Side-chain swaps in a minibinder against a STAS domain protein

The target is a STAS domain-containing protein from Planctomycetia, possibly a single domain of it: MALNIRNDGDVTILSNFRQLMNDPRYVDSARDVDEQLDQGARKFVMELAGVHETGASFLGVLMTLTREIRRRGGEVVIARPSPQIAQFLVDMHMDDFWDVFRSVDEAQQFYGRHDVE

The starting design is a 92-residue minibinder: MTFLERFIKAKTDEERLKIFRERYEIYAKKLGIPPEDAIGLVVLFFDDKLDQRLRKEAKDEEQKKKLEEENKKQKKLFKETAKKLLEELKKQ

Computed backbone of the complex, before any changes:
């Protein structure tokens, strides 16, 4: 079960986290993201649709991918978190660790606005 | 005041230990994981917040190099603090 990666313009959208978290091989997702960074991707969205599981493994994957992206000059935001995920981030005092959007379109608009700066 | 700002402005090792402990205990409780694993998550959080700060605040190469040196010092201090907390857990 691999992380789903698609590019829409200069924004790279990571999805399928629900199925990713059902496979202990989720640790390979960082390599997939590194390959996107090697190809020049720098604007990422983690689309969390369908994810309801919270816990250390889930948080660990999000933080690992975020570290890889940000360490290499990229930016990453969250789109479409379930209410459970949104509350989990608040409970962990991590609601300011990522910008969070209700949709991928809003996340893409965020990246478009920052390009104009 | 944010977690990052509290840690950076702390003046003593005792203050830094207290600030770090407060955060890892929240993580351990909320996630139901051993405190040692929670400490690791706090390290990841702190490292990333410092890198975000560098990118956001560095206006030119001179400022970037200055902030990189400051971040290096803070990351070292943060890891030393984590090590002390891990040693405390071994005594318990």
């Amino acid at each position: 079960m691999a992380l789903n990666i698609r590019n829409d313009g200069d924004v790279t959208i990571l999805s399928n986290f629900r199925q990713l978290m059902n496979d202990p091989r989720y640790v390979d997702s960082a390599r997939d993201v590194d390959e996107q960074l090697d190809q020049g991707a720098r604007k990422f969205v983690m689309e969390l649709a369908g994810v309801h599981e919270t816990g250390a493994s889930f948080l660990g994957v999000l933080m690992t991918l975020t570290r890889e992206i940000r360490r290499r000059g990229g930016e990453v935001v969250i789109a479409r978190p379930s209410p459970q995920i949104a509350q989990f981030l608040v409970d962990m005092h991590m609601d300011d660790f990522w910008d969070v959007f209700r949709s991928v379109d809003e996340a893409q608009q965020f990246y478009g606005r920052h390009d104009v700066e | 005041m944010t977690f990052l700002e509290r840690f950076i402005k702390a003046k003593t090792d005792e203050e830094r230990l207290k600030i770090f402990r407060e955060r890892y205990e929240i993580y351990a409780k909320k996630l139901g994981i051993p405190p040692e694993d929670a400490i690791g998550l706090v390290v990841l959080f702190f490292d990333d917040k410092l890198d975000q700060r560098l990118r956001k605040e560095a206006k030119d190469e001179e400022q970037k190099k200055k902030l990189e040196e400051e971040n290096k010092k803070q990351k070292k201090l943060f890891k030393e603090t984590a090590k002390k907390l891990l040693e405390e857990l071994k005594k318990q």

The site on the target has a nonpolar stretch that includes Ala56, Met63, Phe88, Met92, Met94 and Phe97, along with the polar residues Arg67, Arg70, Asp91, His93 and Asp96. The binder meets it mainly with its second and third helices. All structures and binding outcomes here come from a structure prediction model, and none from an experiment. Each trial is compared with the baseline, the best design so far.

Trial 1 makes three swaps in the binder's third helix: Phe45Ala, Asp48Leu and Lys49Glu. The variant comes out ahead in the prediction and becomes the baseline. Leu48 gives up the aspartate's salt bridge to target Arg70 but reaches Met63 as well as Arg67 and Phe97. Binder Ala45 loses most of the phenylalanine's packing, while position 49 stays against target Phe97. Leucine plausibly suits this greasy patch, though no swap is tested alone.

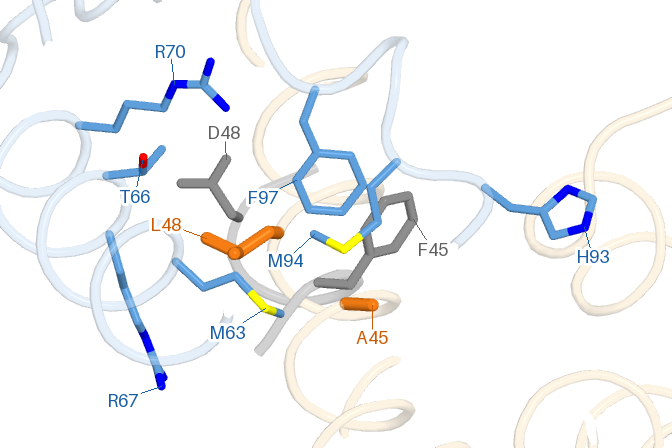
Asp48Leu and Phe45Ala near target Met63, Arg67 and Phe97, with old side chains gray, new ones orange and target residues blue. Only one of the repeated predictions is pictured each time, with dashes for its possible hydrogen bonds; some don't hold up in repeat predictions, and the text doesn't count them.

Trial 2 tries Lys30Glu, Ala45Phe and Asp47Ser. By the model, it is far less likely to bind. Binder Lys30 normally lies against target Asp91 and Met92, so a glutamate there might be repelled by the aspartate. The model cannot place this variant reliably, which leaves that a guess.

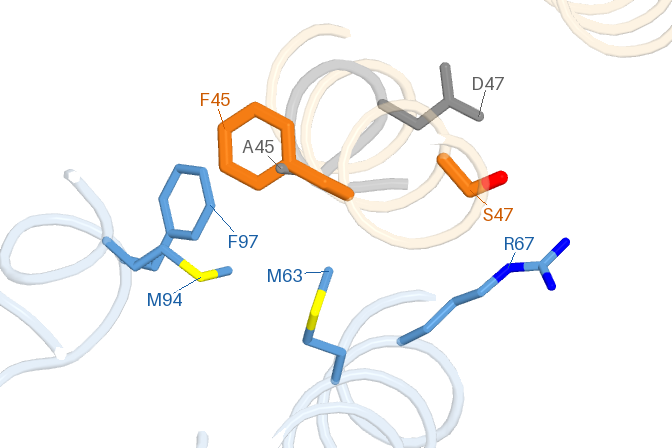
Ala45Phe and Asp47Ser beside target Met63, Arg67, Met94 and Phe97.

Trial 3 combines Arg23Met, Ile33Ser and Arg55Val, and it underperforms badly in silico. In the baseline, the two arginines hydrogen-bond to the target backbone at His93 and Gly74, and the binder's loop residue Ile33 rests on target Ala56. Methionine and valine side chains cannot make those bonds, and serine offers little nonpolar surface. Any of these may explain why no dependable complex emerges.

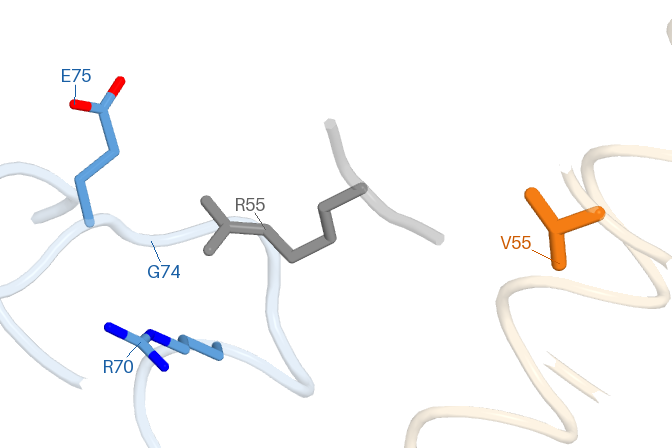
Arg55Val, overlaid on the baseline's pose, with target Arg70, Gly74 and Glu75.

Trial 4 brings Phe3Ser, Leu31Trp, Leu44Asn and Leu48Gly. It is predicted to bind far more weakly, and its placement is uncertain. The swaps remove nonpolar side chains that meet target His93, Met63, Arg67 and Phe97. They also put a bulky ring where binder Leu31 fits among target Gly55, Ala56, Phe88 and Met92. Lost packing and crowding are both possible causes.

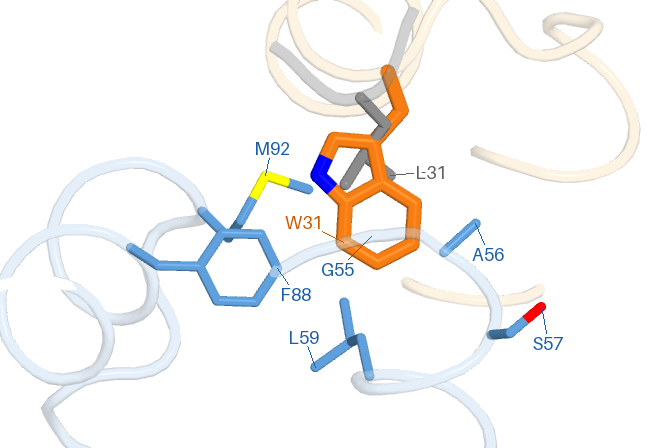
Leu31Trp among target Gly55, Ala56, Phe88 and Met92.

In trial 5 the swaps are Leu44Ile, Glu49Thr and Gln52Ser. The prediction is about level, so the baseline stays. Ile44 keeps the leucine's contacts with target Met63 and Arg67. Binder Ser52 gains a hydrogen bond to the backbone of target Asp96, but Thr49 only grazes target Phe97, and binder Arg55 stops packing against target Arg70. Small gains and losses may cancel.

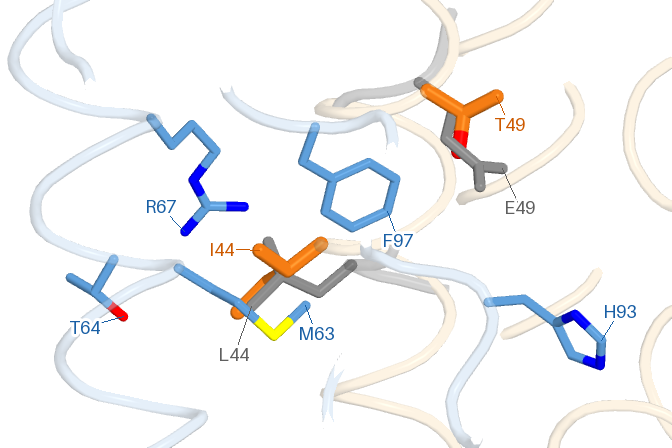
Leu44Ile and Glu49Thr with target Met63, Arg67 and Phe97.

Trial 6 is a single swap, Leu48Trp, and it falls far behind in the prediction. The leucine sits against target Met63, Arg67 and Phe97; with tryptophan, the model finds no convincing arrangement. Here the responsible swap is clear, and the likely reason is that the double ring is too large for the space.

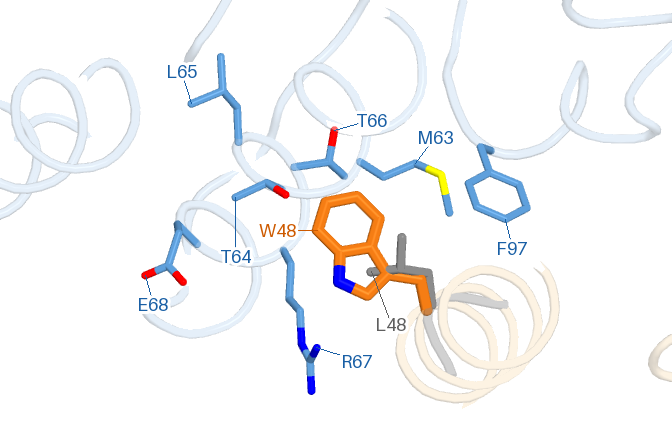
Leu48Trp, overlaid on the baseline's pose, with target Met63, Arg67 and Phe97.

Trial 7 makes Phe3Thr, Leu41Met, Leu48Tyr and Glu49Phe. The result is inferior by the score. Threonine removes the ring that meets target His93, while two new rings arrive at positions facing target Phe97. Crowding or a poorly accommodated tyrosine hydroxyl could matter, but the modelled complex is too uncertain to say.

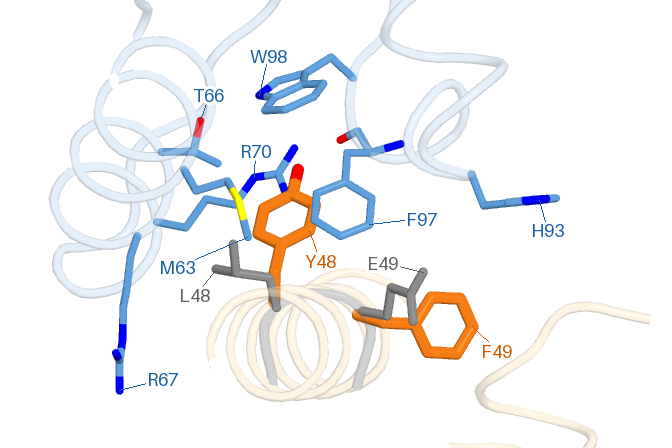
Leu48Tyr and Glu49Phe, overlaid on the baseline's pose, near target Met63, Arg67 and Phe97.

Trial 8 changes the third helix with Ala45Met, Glu49Ile and Arg55Tyr. It underperforms in silico. Met45 reaches target Met63, Met94 and Phe97, and Ile49 stays on target Phe97. Binder Tyr55 trades the arginine's contacts with target Arg70 and Gly74 for packing and a backbone hydrogen bond at Gly73. That shift may be costly, but the contacts give no clear explanation.

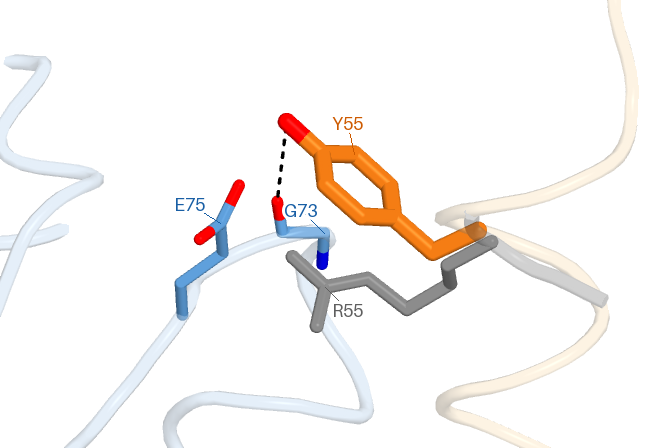
Arg55Tyr near target Gly73 and Glu75, with the old binder overlaid on the new pose.

Trial 9 tries Tyr27Arg, Lys30Arg and Leu48Val. The model rates it less likely to bind and gives it no reliable position. Binder Tyr27 ordinarily leans on target Met92 and hydrogen-bonds to its backbone. A charged arginine probably suits that methionine less well, and the shorter valine may cover less of target Met63 and Phe97.

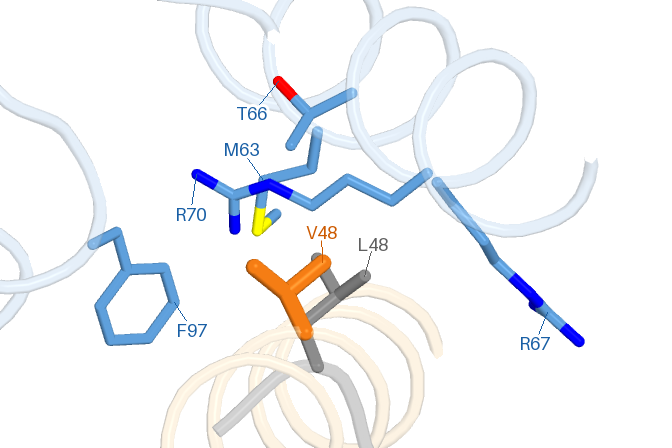
Leu48Val facing target Met63, Arg67 and Phe97.

With Phe3Tyr, Tyr27Val and Ala45Pro, trial 10 is far inferior by the score. There is no trustworthy complex to inspect, but chemistry offers two suspects. Proline lacks a backbone amide hydrogen and may disrupt the binder's third helix, and valine removes the ring that covers target Met92.

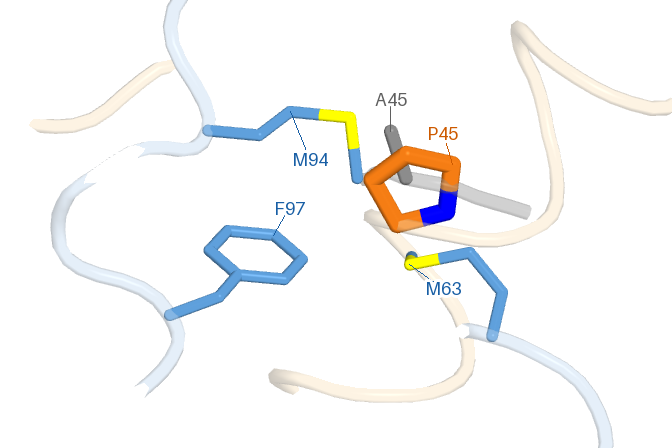
Ala45Pro beside target Met63, Met94 and Phe97.

Trial 11 combines Leu31Trp, Leu41Met and Gln52Phe. Predicted binding is much weaker, with no settled placement. Binder Leu41 and Gln52 only brush the target in the baseline, whereas Leu31 is tucked against target Gly55, Ala56, Phe88 and Met92. Both variants carrying Trp31 fare poorly, which suggests limited room, although each has other swaps.

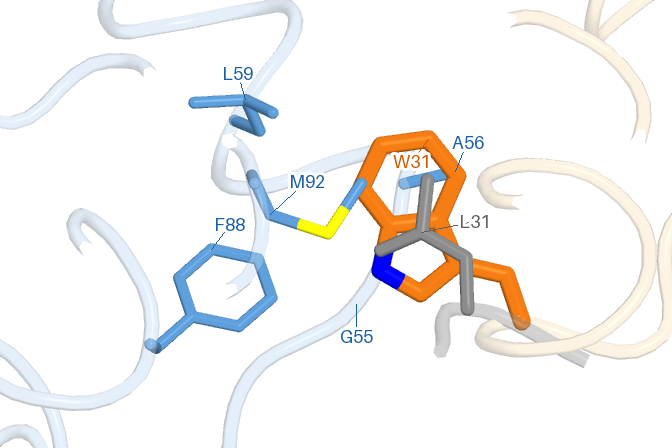
Leu31Trp with target Gly55, Ala56, Leu59, Phe88 and Met92.

Trial 12 makes Phe3Trp, Leu48Phe and Arg55Lys. It roughly ties in silico and is not kept. Trp3 still meets target His93, and Phe48 keeps the leucine's partners while adding target Thr66. Binder Lys55 has no lasting contact. Position 48 can therefore accept a plain phenyl ring, at least alongside these swaps.

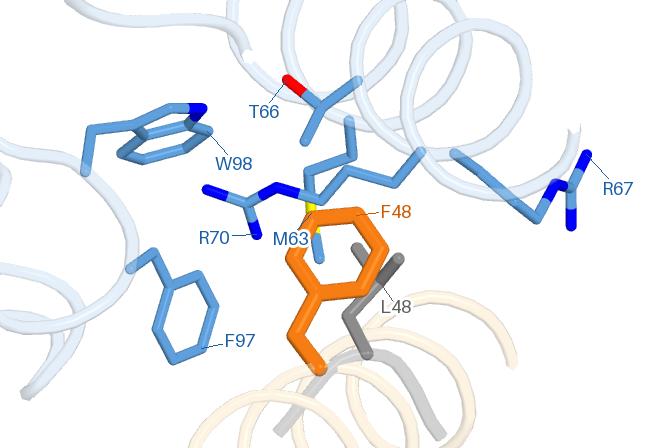
Leu48Phe against target Met63, Thr66, Arg67 and Phe97.

Trial 13 changes only the first helix, with Phe3Leu. It is predicted to bind far more tightly and becomes the baseline. The phenylalanine rests on target His93, yet the leucine makes no consistent target contact. Binder Arg23 now packs against that histidine, binder Lys30 leaves target Asp91, and binder Lys75 nears the like-charged target Arg71. The smaller residue may let its neighbours settle differently, but the contacts do not account for so large a gain.

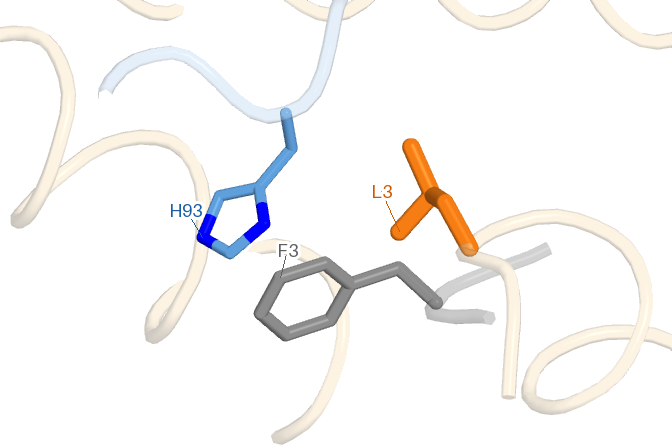
Phe3Leu and target His93.

Trial 14 tries Lys30Leu, Glu49Gln and Gln52Asn, and comes out behind in the prediction. Leu30 touches target Asp91 as well as Met92, and Gln49 remains on target Phe97. In this baseline, binder Gln52 hydrogen-bonds to the backbone of target Asp96, a bond the shorter asparagine does not make. That loss may contribute, as may the removal of two charges.

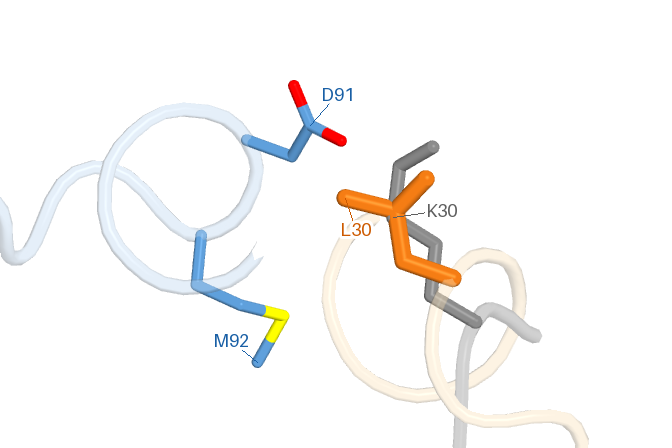
Lys30Leu beside target Asp91 and Met92.

Trial 15 brings Ala45Met, Asp47Asn, Glu49Lys and Arg55Lys. It is much less likely to bind, by the model. Asn47 loses the aspartate's salt bridges to target Arg67 and Arg71, and binder Gln52 loses its backbone bond. Lys55 moves from target Arg70 to the backbone of Gly74. A new salt bridge from Lys49 to target Asp96 and packing of Met45 against target Phe97 apparently do not compensate.

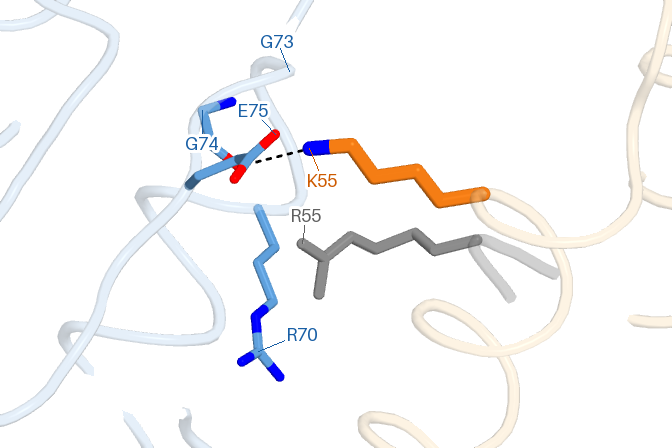
Arg55Lys near target Arg70, Gly73, Gly74 and Glu75.

Trial 16 tests Arg55Met alone, and it underperforms by a wide margin in silico. Methionine still lies against target Arg70 and removes a close pairing of positive charges, so the contacts do not explain the result. Perhaps this position prefers a charged side chain, which would fit the tie with lysine in trial 12. Relieving an apparent repulsion does not guarantee a gain.

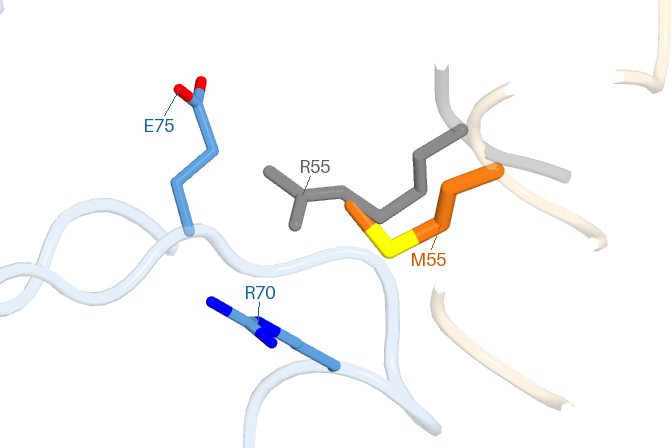
Arg55Met with target Arg70 and Glu75.

Trial 17 combines Leu3Phe, Tyr27Phe, Leu44Phe and Gln63Thr. It comes out far ahead in the prediction and becomes the baseline. Phe27 loses the tyrosine's hydrogen bond but covers target Met94 as well as Met92, and Phe44 adds target Thr64 to Met63 and Arg67. Phe3 returns to target His93, while binder position 63 has no steady contact before or after.

Elsewhere, binder Lys30 gains a salt bridge to target Asp91, binder Asp47 loses one to target Arg67, and binder Glu49 approaches the like-charged target Asp96. Broader packing of aromatic rings on methionines is a reasonable explanation, but the credit belongs to the group. In particular, we cannot tell whether restoring Phe3 helps.

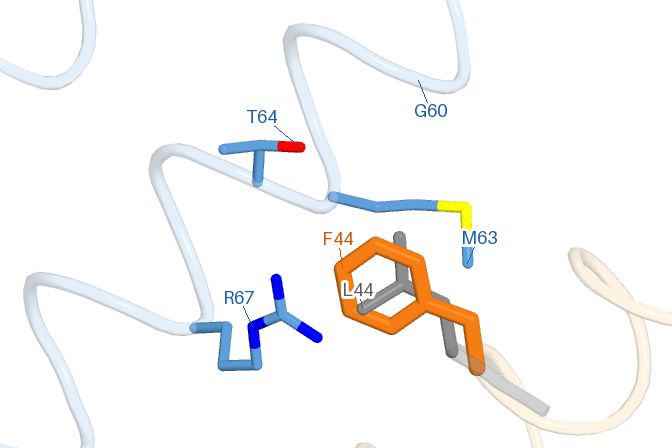
Leu44Phe against target Gly60, Met63, Thr64 and Arg67.

Trial 18 makes Phe27Lys, Lys30Ala and Phe44Val. It is predicted to bind far more weakly, and the model cannot seat it with confidence. The swaps remove the rings covering target Met92, Met94 and Met63, along with the salt bridge to Asp91. This suggests that those contacts matter collectively, without ranking them.

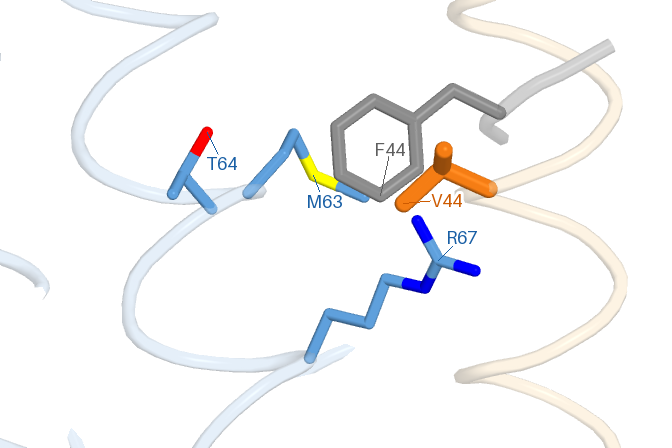
Phe44Val beside target Met63, Thr64 and Arg67.

The best design overall is the one from trial 17: MTFLERFIKAKTDEERLKIFRERYEIFAKKLGIPPEDAIGLVVFAFDLELDQRLRKEAKDEETKKKLEEENKKQKKLFKETAKKLLEELKKQ

It carries Tyr27Phe, Leu44Phe, Phe45Ala, Asp48Leu, Lys49Glu and Gln63Thr. It is far superior to the start by the score, and its interface is modelled with confidence.

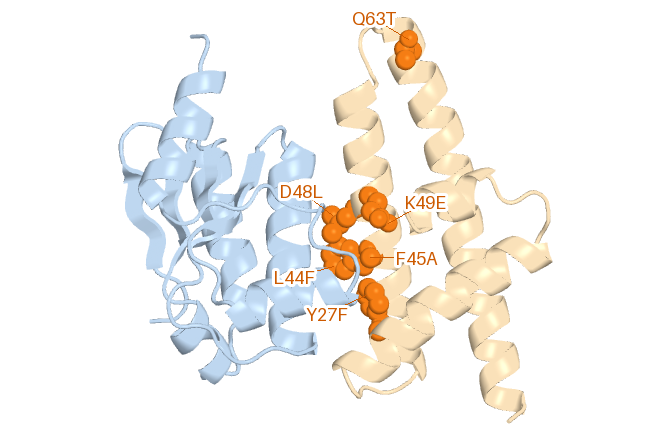
The whole final complex, with the target pale blue, the binder pale orange and side chains that differ from the start as orange spheres.

So what does this target want? The predictions favor nonpolar side chains of the right size over its methionines and phenylalanines. On the binder's second helix, that means Phe27 on target Met92 and Met94, Leu31 between target Ala56 and Phe88, and Lys30 paired with target Asp91. Binder Ile26 and Ile33 extend that surface. On the third helix, it means Phe44 and Leu48 against target Met63 and Arg67, with a small Ala45 beside target Phe97. Phenylalanine also appears acceptable at binder position 48.

At the binder's edge, the predictions favor arginine over methionine at 55. They favor leucine at 3 in the only direct comparison, although the best design has phenylalanine there. They argue clearly against tryptophan at 48. With less certainty, because these swaps come in groups, they also argue against tryptophan at 31, proline at 45, a positive charge at 27, the loss of Lys30 or Asp47, and smaller side chains at 44 and 48.